# Shaping a helical minibinder against a Sporomusaceae histidine kinase

A tryptophan near the end of the target chain marks this site, lying between a long helical face and a tail that finishes in leucine and phenylalanine. The target is a histidine kinase from Sporomusaceae, possibly a single domain of it, and the binder is a 94-residue minibinder. All structures and outcomes come from computational prediction of the interface, not from measurement.

Target sequence: MINDVQDVKDVAKEKSRQLNCEIDKELKLQERLNRIAHDLRDAVDMTIEMRQQSPQSKGEVTRLWENFLGQFLGYIKHRSKESKDNLLSGISWTRMKLF

Starting binder: NSSSSDDEKFDEFYEQAEAAIAALFMAVIDPEGVSQESLEELAALLRSIAERAKEIAAEVSDEIDKEMARSLAEMFDEFERQVVELIRERARNS

Modelled complex:
């Protein structure tokens, strides 16, 4: 009887800690993604400026983006295999409005 | 073993895909700087890459590799669809 009451309180306390830990991890990931988005936005602005100032640099700038995207996709494939989890799974590409 | 050969398929695929993604990115950034003919070439390239990803999914043995290739095929299919929509919008507005 007394142990049953204490067990319920212990389970509720542990569930609250797990929820708070998950929320904190999600907030940290969101903060990291926000910083990345800021840097990507800066890189796009630099790309636009370089292309406007020097049309001859269009090929070189494109190659920089090719290398970046290729390395990123390659890393995603590598980590998907290590974790046995396709990290592209469940992405709704339709929500990605490019134009 | 088969995973080494499968990795080569992905490496070759990524070389082709990188050029297409870069061309797509440039069209997204500066759509007015891309001719209608270049957009049509990009749409055809994206379609070809999506078809190659589907072939890779059938050819490779590892389940994660299959799932990854299918995900890439879906991505390039959608990119092609959006480029085709842009082509159609420009044709209506010209």
């Amino acid at each position: 009887m007394i142990n049953d009451v204490q067990d319920v309180k212990d389970v509720a306390k542990e569930k609250s800690r797990q929820l708070n830990c998950e929320i904190d991890k999600e907030l940290k990931l969101q903060e990291r993604l926000n910083r990345i988005a800021h840097d990507l936005r800066d890189a796009v602005d630099m790309t636009i400026e370089m292309r406007q100032q020097s049309p001859q640099s269009k090929g070189e700038v494109t190659r920089l983006w090719e290398n970046f995207l290729g390395q990123f996709l390659g890393y995603i494939k590598h980590r998907s295999k290590e974790s046995k989890d396709n990290l592209l799974s469940g992405i709704s590409w339709t929500r990605m409005k490019l134009f | 073993n088969s995973s080494s050969s499968d990795d080569e398929k992905f490496d070759e695929f990524y070389e082709q895909a990188e050029a297409a993604i870069a061309a797509l990115f440039m069209a997204v950034i500066d759509p007015e700087g891309v001719s209608q003919e270049s957009l049509e070439e990009l749409a055809a390239l994206l379609r070809s890459i999506a078809e190659r990803a589907k072939e890779i999914a059938a050819e490779v043995s590892d389940e994660i590799d299959k799932e990854m290739a299918r995900s890439l095929a879906e991505m390039f299919d959608e990119f092609e669809r959006q480029v085709v929509e842009l082509i159609r919008e420009r044709a209506r507005n010209s």

The binder meets the target with its first and third helices. Each candidate carries substitutions in the binder and is compared with the reference, the best design so far.

## Glutamate 18 to glutamine, glutamate 74 to lysine, leucine 86 to arginine

The candidate matches the reference in silico and is not kept. In helix 1, Gln18 lies against target Glu66 and Gly70, as glutamate does. In helix 3, position 74 still grazes target Trp93, and Arg86 preserves the contact with target Phe99, plausibly through its hydrocarbon stem.

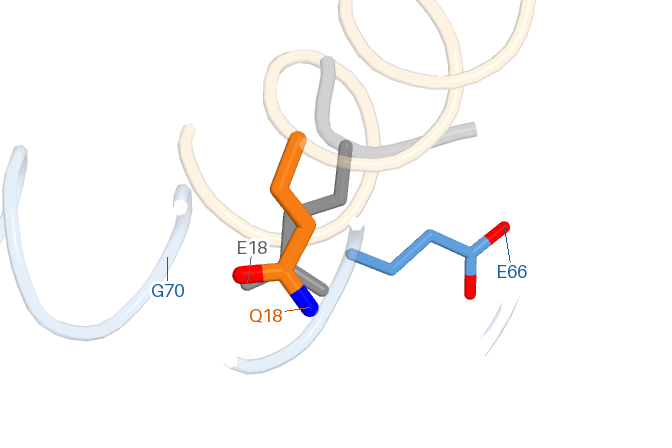
Glutamate 18 to glutamine beside target Glu66 and Gly70, with the old side chain gray, the new one orange and target residues blue. These views use one predicted model apiece and draw its polar contacts as dashes; the text follows the consensus of the predictions, so the two can differ.

## Leucine 72 to methionine, glutamine 82 to phenylalanine

This pair underperforms in silico, with no reliable binding pose. In the reference, Leu72 rests on target Leu88, while Gln82 hydrogen bonds to the target backbone at Met96 and Leu98. Phenylalanine cannot make those bonds, a likely cost.

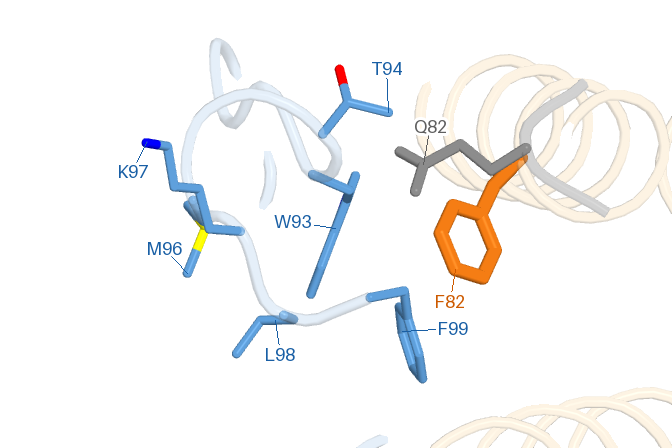
Glutamine 82 to phenylalanine near target Met96, Leu98 and Phe99.

## Serine 71 to tyrosine, glutamate 78 to methionine, valine 83 to tyrosine

The candidate underperforms by a wide margin, and its placement is uncertain. Ser71 normally hydrogen bonds to target Asn86, Glu78 lies on target Trp93 and Thr94, and Val83 meets target Phe99. Two large rings may crowd these helix 3 positions.

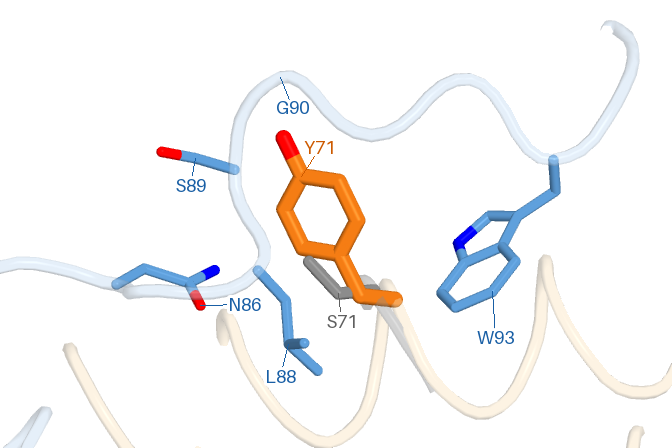
Serine 71 to tyrosine near target Asn86, Leu88 and Trp93.

## Aspartate 30 to asparagine, glutamate 67 to glutamine

Performance in silico is essentially unchanged, so the reference stands. Loop residue 30 gives up a marginal contact with target Arg51. Gln67 stays against target Asn86, though its backbone hydrogen bond disappears. Neither charge seems essential here.

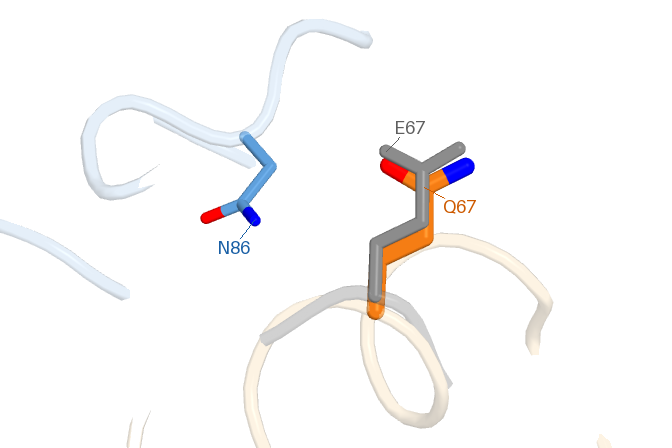
Glutamate 67 to glutamine beside target Asn86.

## Alanine 27 to leucine, valine 28 to threonine, methionine 75 to leucine

Together these underperform, and the model finds no dependable pose. The original Ala27 touches target Phe99, Val28 touches target Leu98 and Phe99, and Met75 covers target Trp93. Extra bulk or a hydroxyl beside the nonpolar tail could be responsible.

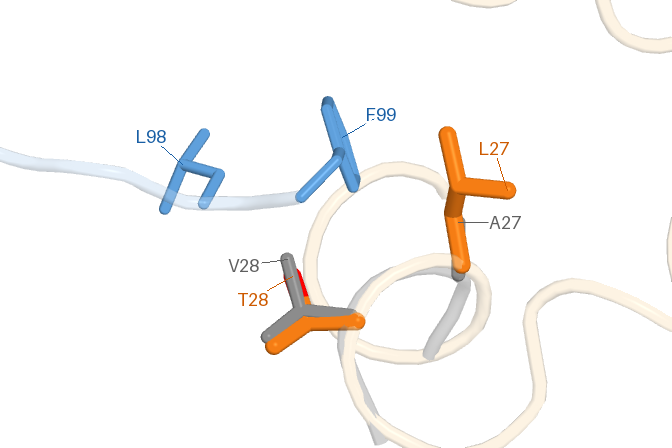
Valine 28 to threonine and alanine 27 to leucine beside target Leu98 and Phe99.

## Aspartate 7 to serine, glutamate 18 to aspartate, aspartate 65 to asparagine

The candidate underperforms the reference and lacks a trustworthy pose. Asp7 and Asp65 both form salt bridges with target Lys77, and Asp65 also with target Lys81, which neutral replacements cannot do. Shortening Glu18 may additionally loosen its contact with target Glu66 and Gly70.

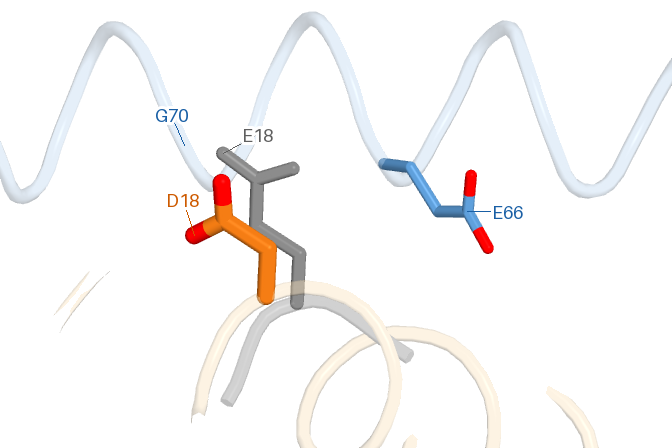
Glutamate 18 to aspartate near target Glu66 and Gly70.

## Glutamate 67 to methionine, glutamate 74 to histidine

In silico, this combination underperforms, leaving the binder's position unresolved. Glu67 adjoins target Asn86, whereas Glu74 only brushes target Trp93. Nonpolar methionine may be a poor neighbor for the asparagine amide.

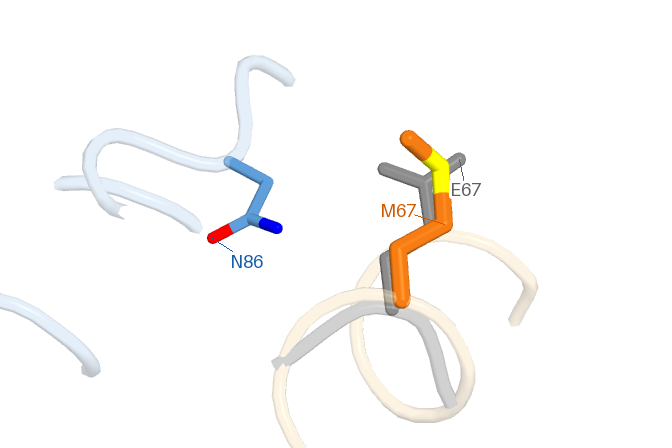
Glutamate 67 to methionine beside target Asn86.

## Alanine 19 to proline, glutamine 82 to lysine

The candidate underperforms, with no credible docking arrangement. Ala19 scarcely reaches target Glu66, but proline there could distort helix 1. Lysine, meanwhile, lacks the amide with which Gln82 engages the backbone of the target's tail. Either could explain the result.

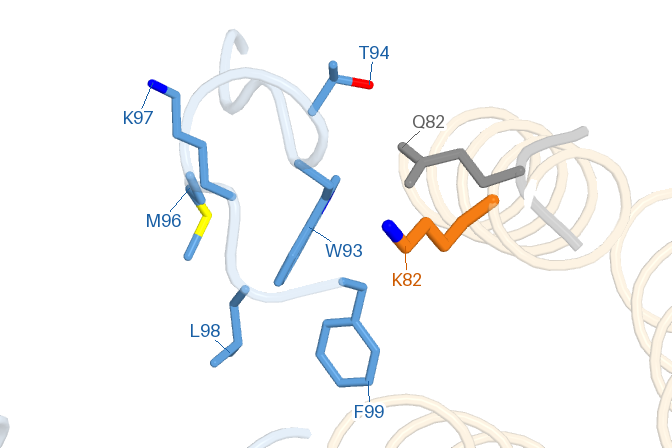
Glutamine 82 to lysine near target Met96, Lys97 and Leu98.

## Tyrosine 14 to phenylalanine, methionine 26 to valine, aspartate 62 to glutamate

These substitutions perform on a par with the reference and are set aside. Phe14 keeps tyrosine's contact with target Lys77 and adds Leu73 and Gly74, while the longer Glu62 forms a salt bridge from its loop to target Lys81. Val26 largely surrenders methionine's packing on target Arg51 and Trp65, so gains and losses may cancel.

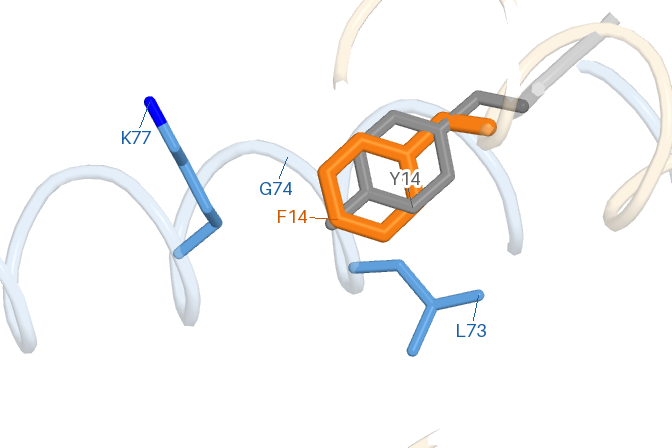
Tyrosine 14 to phenylalanine beside target Leu73, Gly74 and Lys77.

## Glutamate 67 to lysine, glutamate 78 to lysine, leucine 86 to tyrosine

The candidate draws level in silico, and the reference remains. Lys67 retains the contacts with target Asn86, Lys78 those with target Trp93 and Thr94, and Tyr86 that with target Phe99. Tolerance of two charge reversals suggests that these glutamates contribute through their stems or backbone.

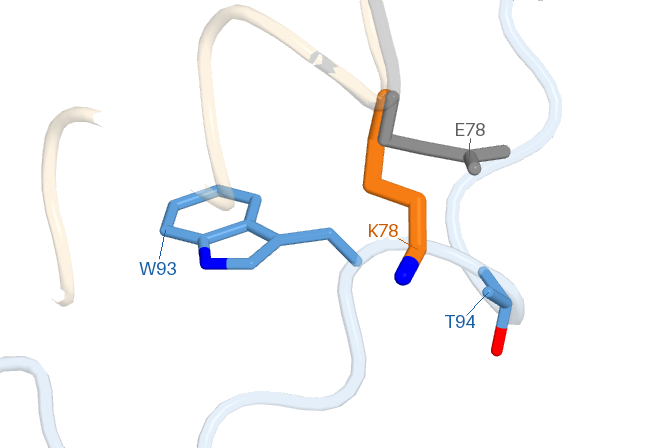
Glutamate 78 to lysine beside target Trp93 and Thr94.

## Glutamate 59 to serine, leucine 86 to lysine

This candidate outperforms in silico and becomes the reference. Position 59, in helix 2, has no consistent target contact before or after, and Lys86 meets target Phe99 as leucine does. Elsewhere, Glu18 gains a hydrogen bond to the backbone of target Gly70. The substituted residues' own contacts do not explain the gain.

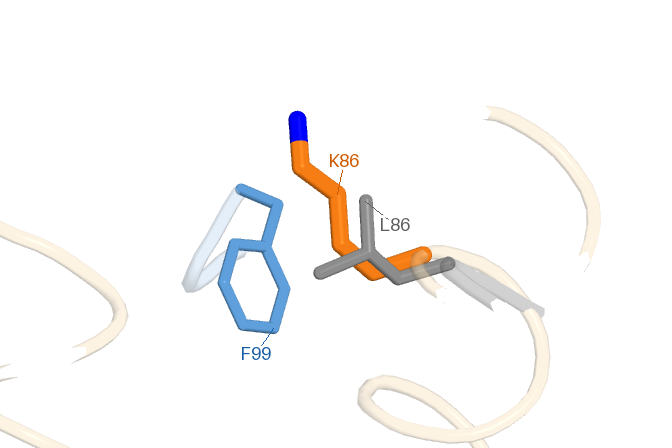
Leucine 86 to lysine beside target Phe99.

## Isoleucine 21 to valine, isoleucine 29 to alanine, glutamine 82 to tyrosine

The candidate underperforms severely, and no pose can be assigned with confidence. Ile21 normally contacts target Leu69, and Ile29 contacts target Val44 and Thr47. Trimming both probably thins the hydrophobic packing, while tyrosine removes the amide that bonds to the target's tail.

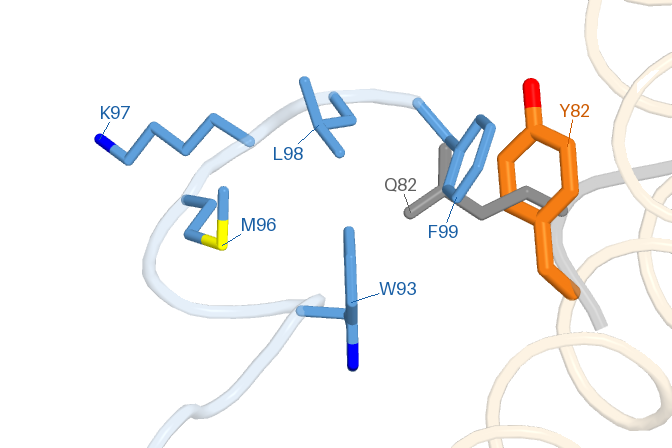
Glutamine 82 to tyrosine near target Met96, Leu98 and Phe99.

## Glutamate 18 to glutamine, isoleucine 29 to leucine, aspartate 62 to glutamate

These three underperform the reference. Gln18 loses contact with target Glu66 and the hydrogen bond to target Gly70. Leu29 keeps target Val44 but loses Thr47, and Glu62 only skims target Lys81. Gln18 and Glu62 appear in earlier neutral candidates, which casts suspicion on Leu29, although the reference has since changed.

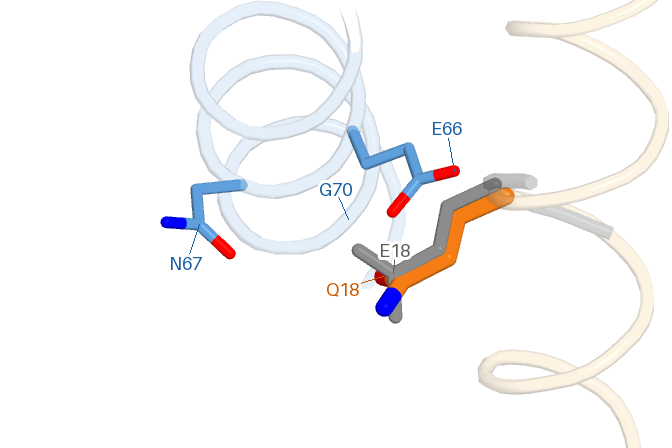
Glutamate 18 to glutamine near target Glu66, Asn67 and Gly70.

## Alanine 22 to threonine, valine 28 to alanine

The pair outperforms by a wide margin in silico and is adopted as the reference. Thr22 extends alanine's contact with target Glu66 to Leu69, while Ala28 draws back from target Leu98 and Phe99. Helix 1 appears to reseat: Asp11 gains a salt bridge with target Lys77, and Tyr14 a hydrogen bond to the backbone of target Leu73. The two substitutions' shares cannot be separated.

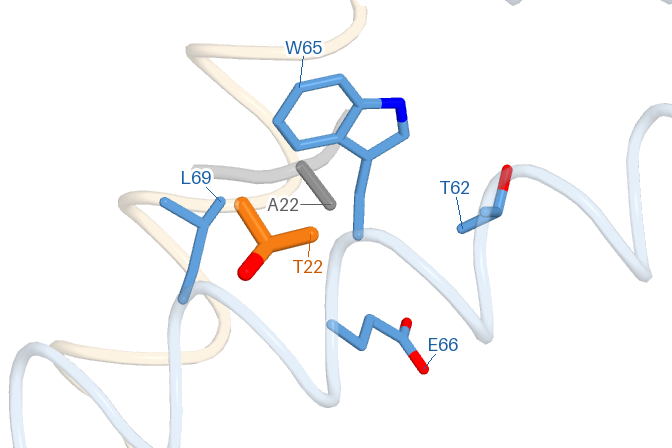
Alanine 22 to threonine near target Trp65, Glu66 and Leu69.

## Glutamate 67 to phenylalanine, serine 71 to lysine

A large drop follows, with the candidate underperforming in silico. Phe67 touches target Asn86 and Ser89, and Lys71 reaches target Ile91 and Trp93, but both positions lose their hydrogen bonds to target Asn86. The new bonds from Asp11 and Tyr14 also vanish, suggesting that added bulk displaces the binder.

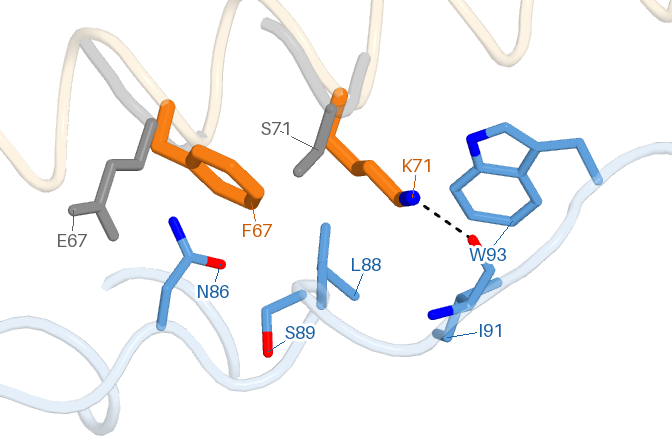
Serine 71 to lysine and glutamate 67 to phenylalanine near target Asn86, Leu88 and Trp93.

## Glutamate 18 to tryptophan, serine 71 to valine

The candidate markedly underperforms the reference. Trp18 trades target Leu73 for Trp65, Glu66 and Leu69. Val71 keeps target Leu88 and adds Trp93, but has no hydroxyl to offer target Asn86. The extra packing apparently cannot offset lost polar bonds, which include those of Asp11 and Tyr14.

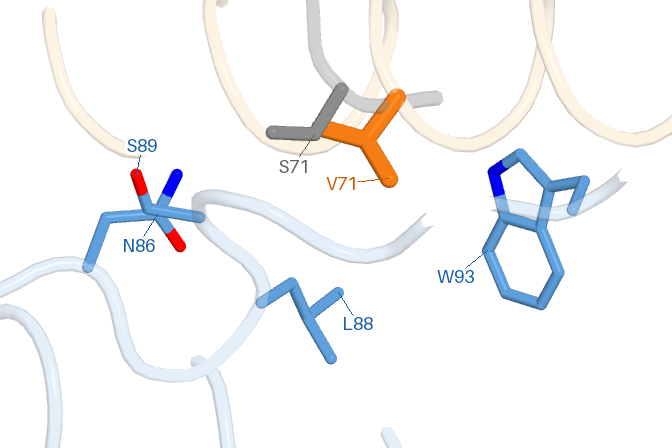
Serine 71 to valine near target Asn86, Leu88 and Trp93.

## Tyrosine 14 to histidine, phenylalanine 79 to tryptophan

In silico, the pair underperforms heavily. His14 bonds to the target backbone at Gly70 instead of Leu73 and leaves target Lys77. Trp79, in helix 3, keeps target Trp93 and Leu98 but loses Met96. Binder Glu18 also ends up close to target Glu66, where like charges probably repel.

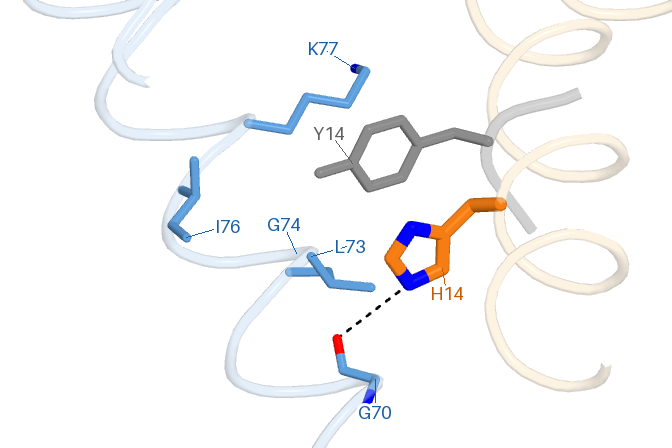
Tyrosine 14 to histidine near target Gly70, Leu73 and Lys77.

## Serine 38 to glutamate, serine 71 to aspartate, methionine 75 to glycine

The candidate outperforms the reference in silico and replaces it. Asp71, short and polar like serine, keeps the hydrogen bond to target Asn86 and the contact with Leu88, adding a backbone bond to target Trp93. Gly75 nearly abandons that tryptophan, perhaps allowing a closer approach. Position 38, in helix 2, stays clear of the target. No substitution can be credited alone.

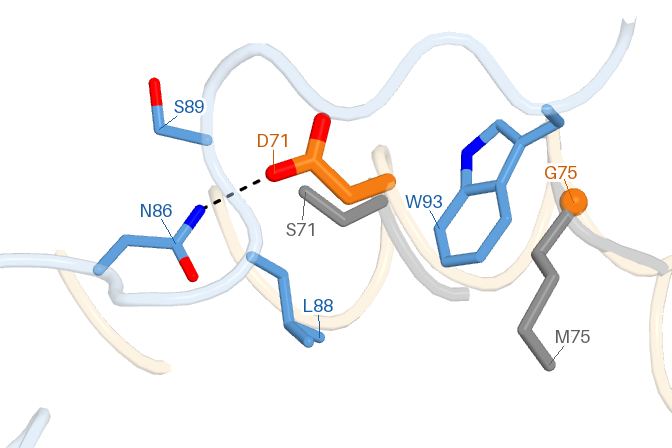
Serine 71 to aspartate and methionine 75 to glycine near target Asn86, Leu88 and Trp93.

## Methionine 26 to lysine, aspartate 30 to asparagine, aspartate 71 to glutamate

This set underperforms sharply and yields no reliable pose. Lysine puts a charge where Met26 lies on target Thr62 and Trp65. Asparagine, tolerated earlier, now removes a salt bridge between Asp30 and target Arg51. Glu71 may be too long to fit beside target Asn86.

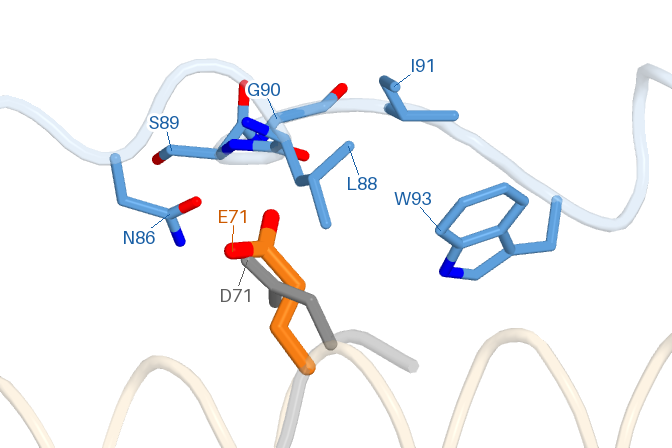
Aspartate 71 to glutamate, laid onto the earlier design's pose, near target Asn86, Leu88 and Trp93.

## What the predictions favor

The best design carries Thr22, Ala28, Glu38, Ser59, Asp71, Gly75 and Lys86. It far outperforms the starting binder in silico, with a confidently predicted interface.

Final binder: NSSSSDDEKFDEFYEQAEAAITALFMAAIDPEGVSQEELEELAALLRSIAERAKEIAASVSDEIDKEMARDLAEGFDEFERQVVEKIRERARNS

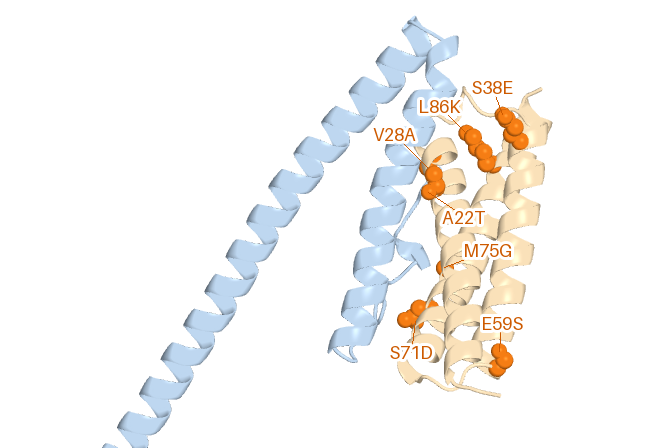
The final complex, with the target pale blue, the binder pale orange and side chains that differ from the start as orange spheres.

Because substitutions come in groups, these preferences are inferences. Along binder helix 1, the predictions favor a six-membered aromatic ring at 14 against target Leu73 and Lys77, threonine at 22 paired with alanine at 28, and nonpolar Ile21, Phe25, Met26 and Ile29 on the target's helical surface. Aspartates at binder positions 7, 11 and 65 complement target Lys77 and Lys81, and Asp30 complements target Arg51.

Along helix 3, they favor a short hydrogen-bonding side chain at 71 for target Asn86, phenylalanine at 79 against target Trp93, Met96 and Leu98, and glutamine at 82 for the tail's backbone. Binder positions 67 and 78 accept long polar residues of either charge, and 86 accepts varied side chains against target Phe99.

The predictions argue against long, bulky or nonpolar residues at 71, nonpolar ones at 67, replacing Gln82, and stripping the acids that face the target's lysines. Extra contacts are not favored when they cost the modelled hydrogen bonds and salt bridges.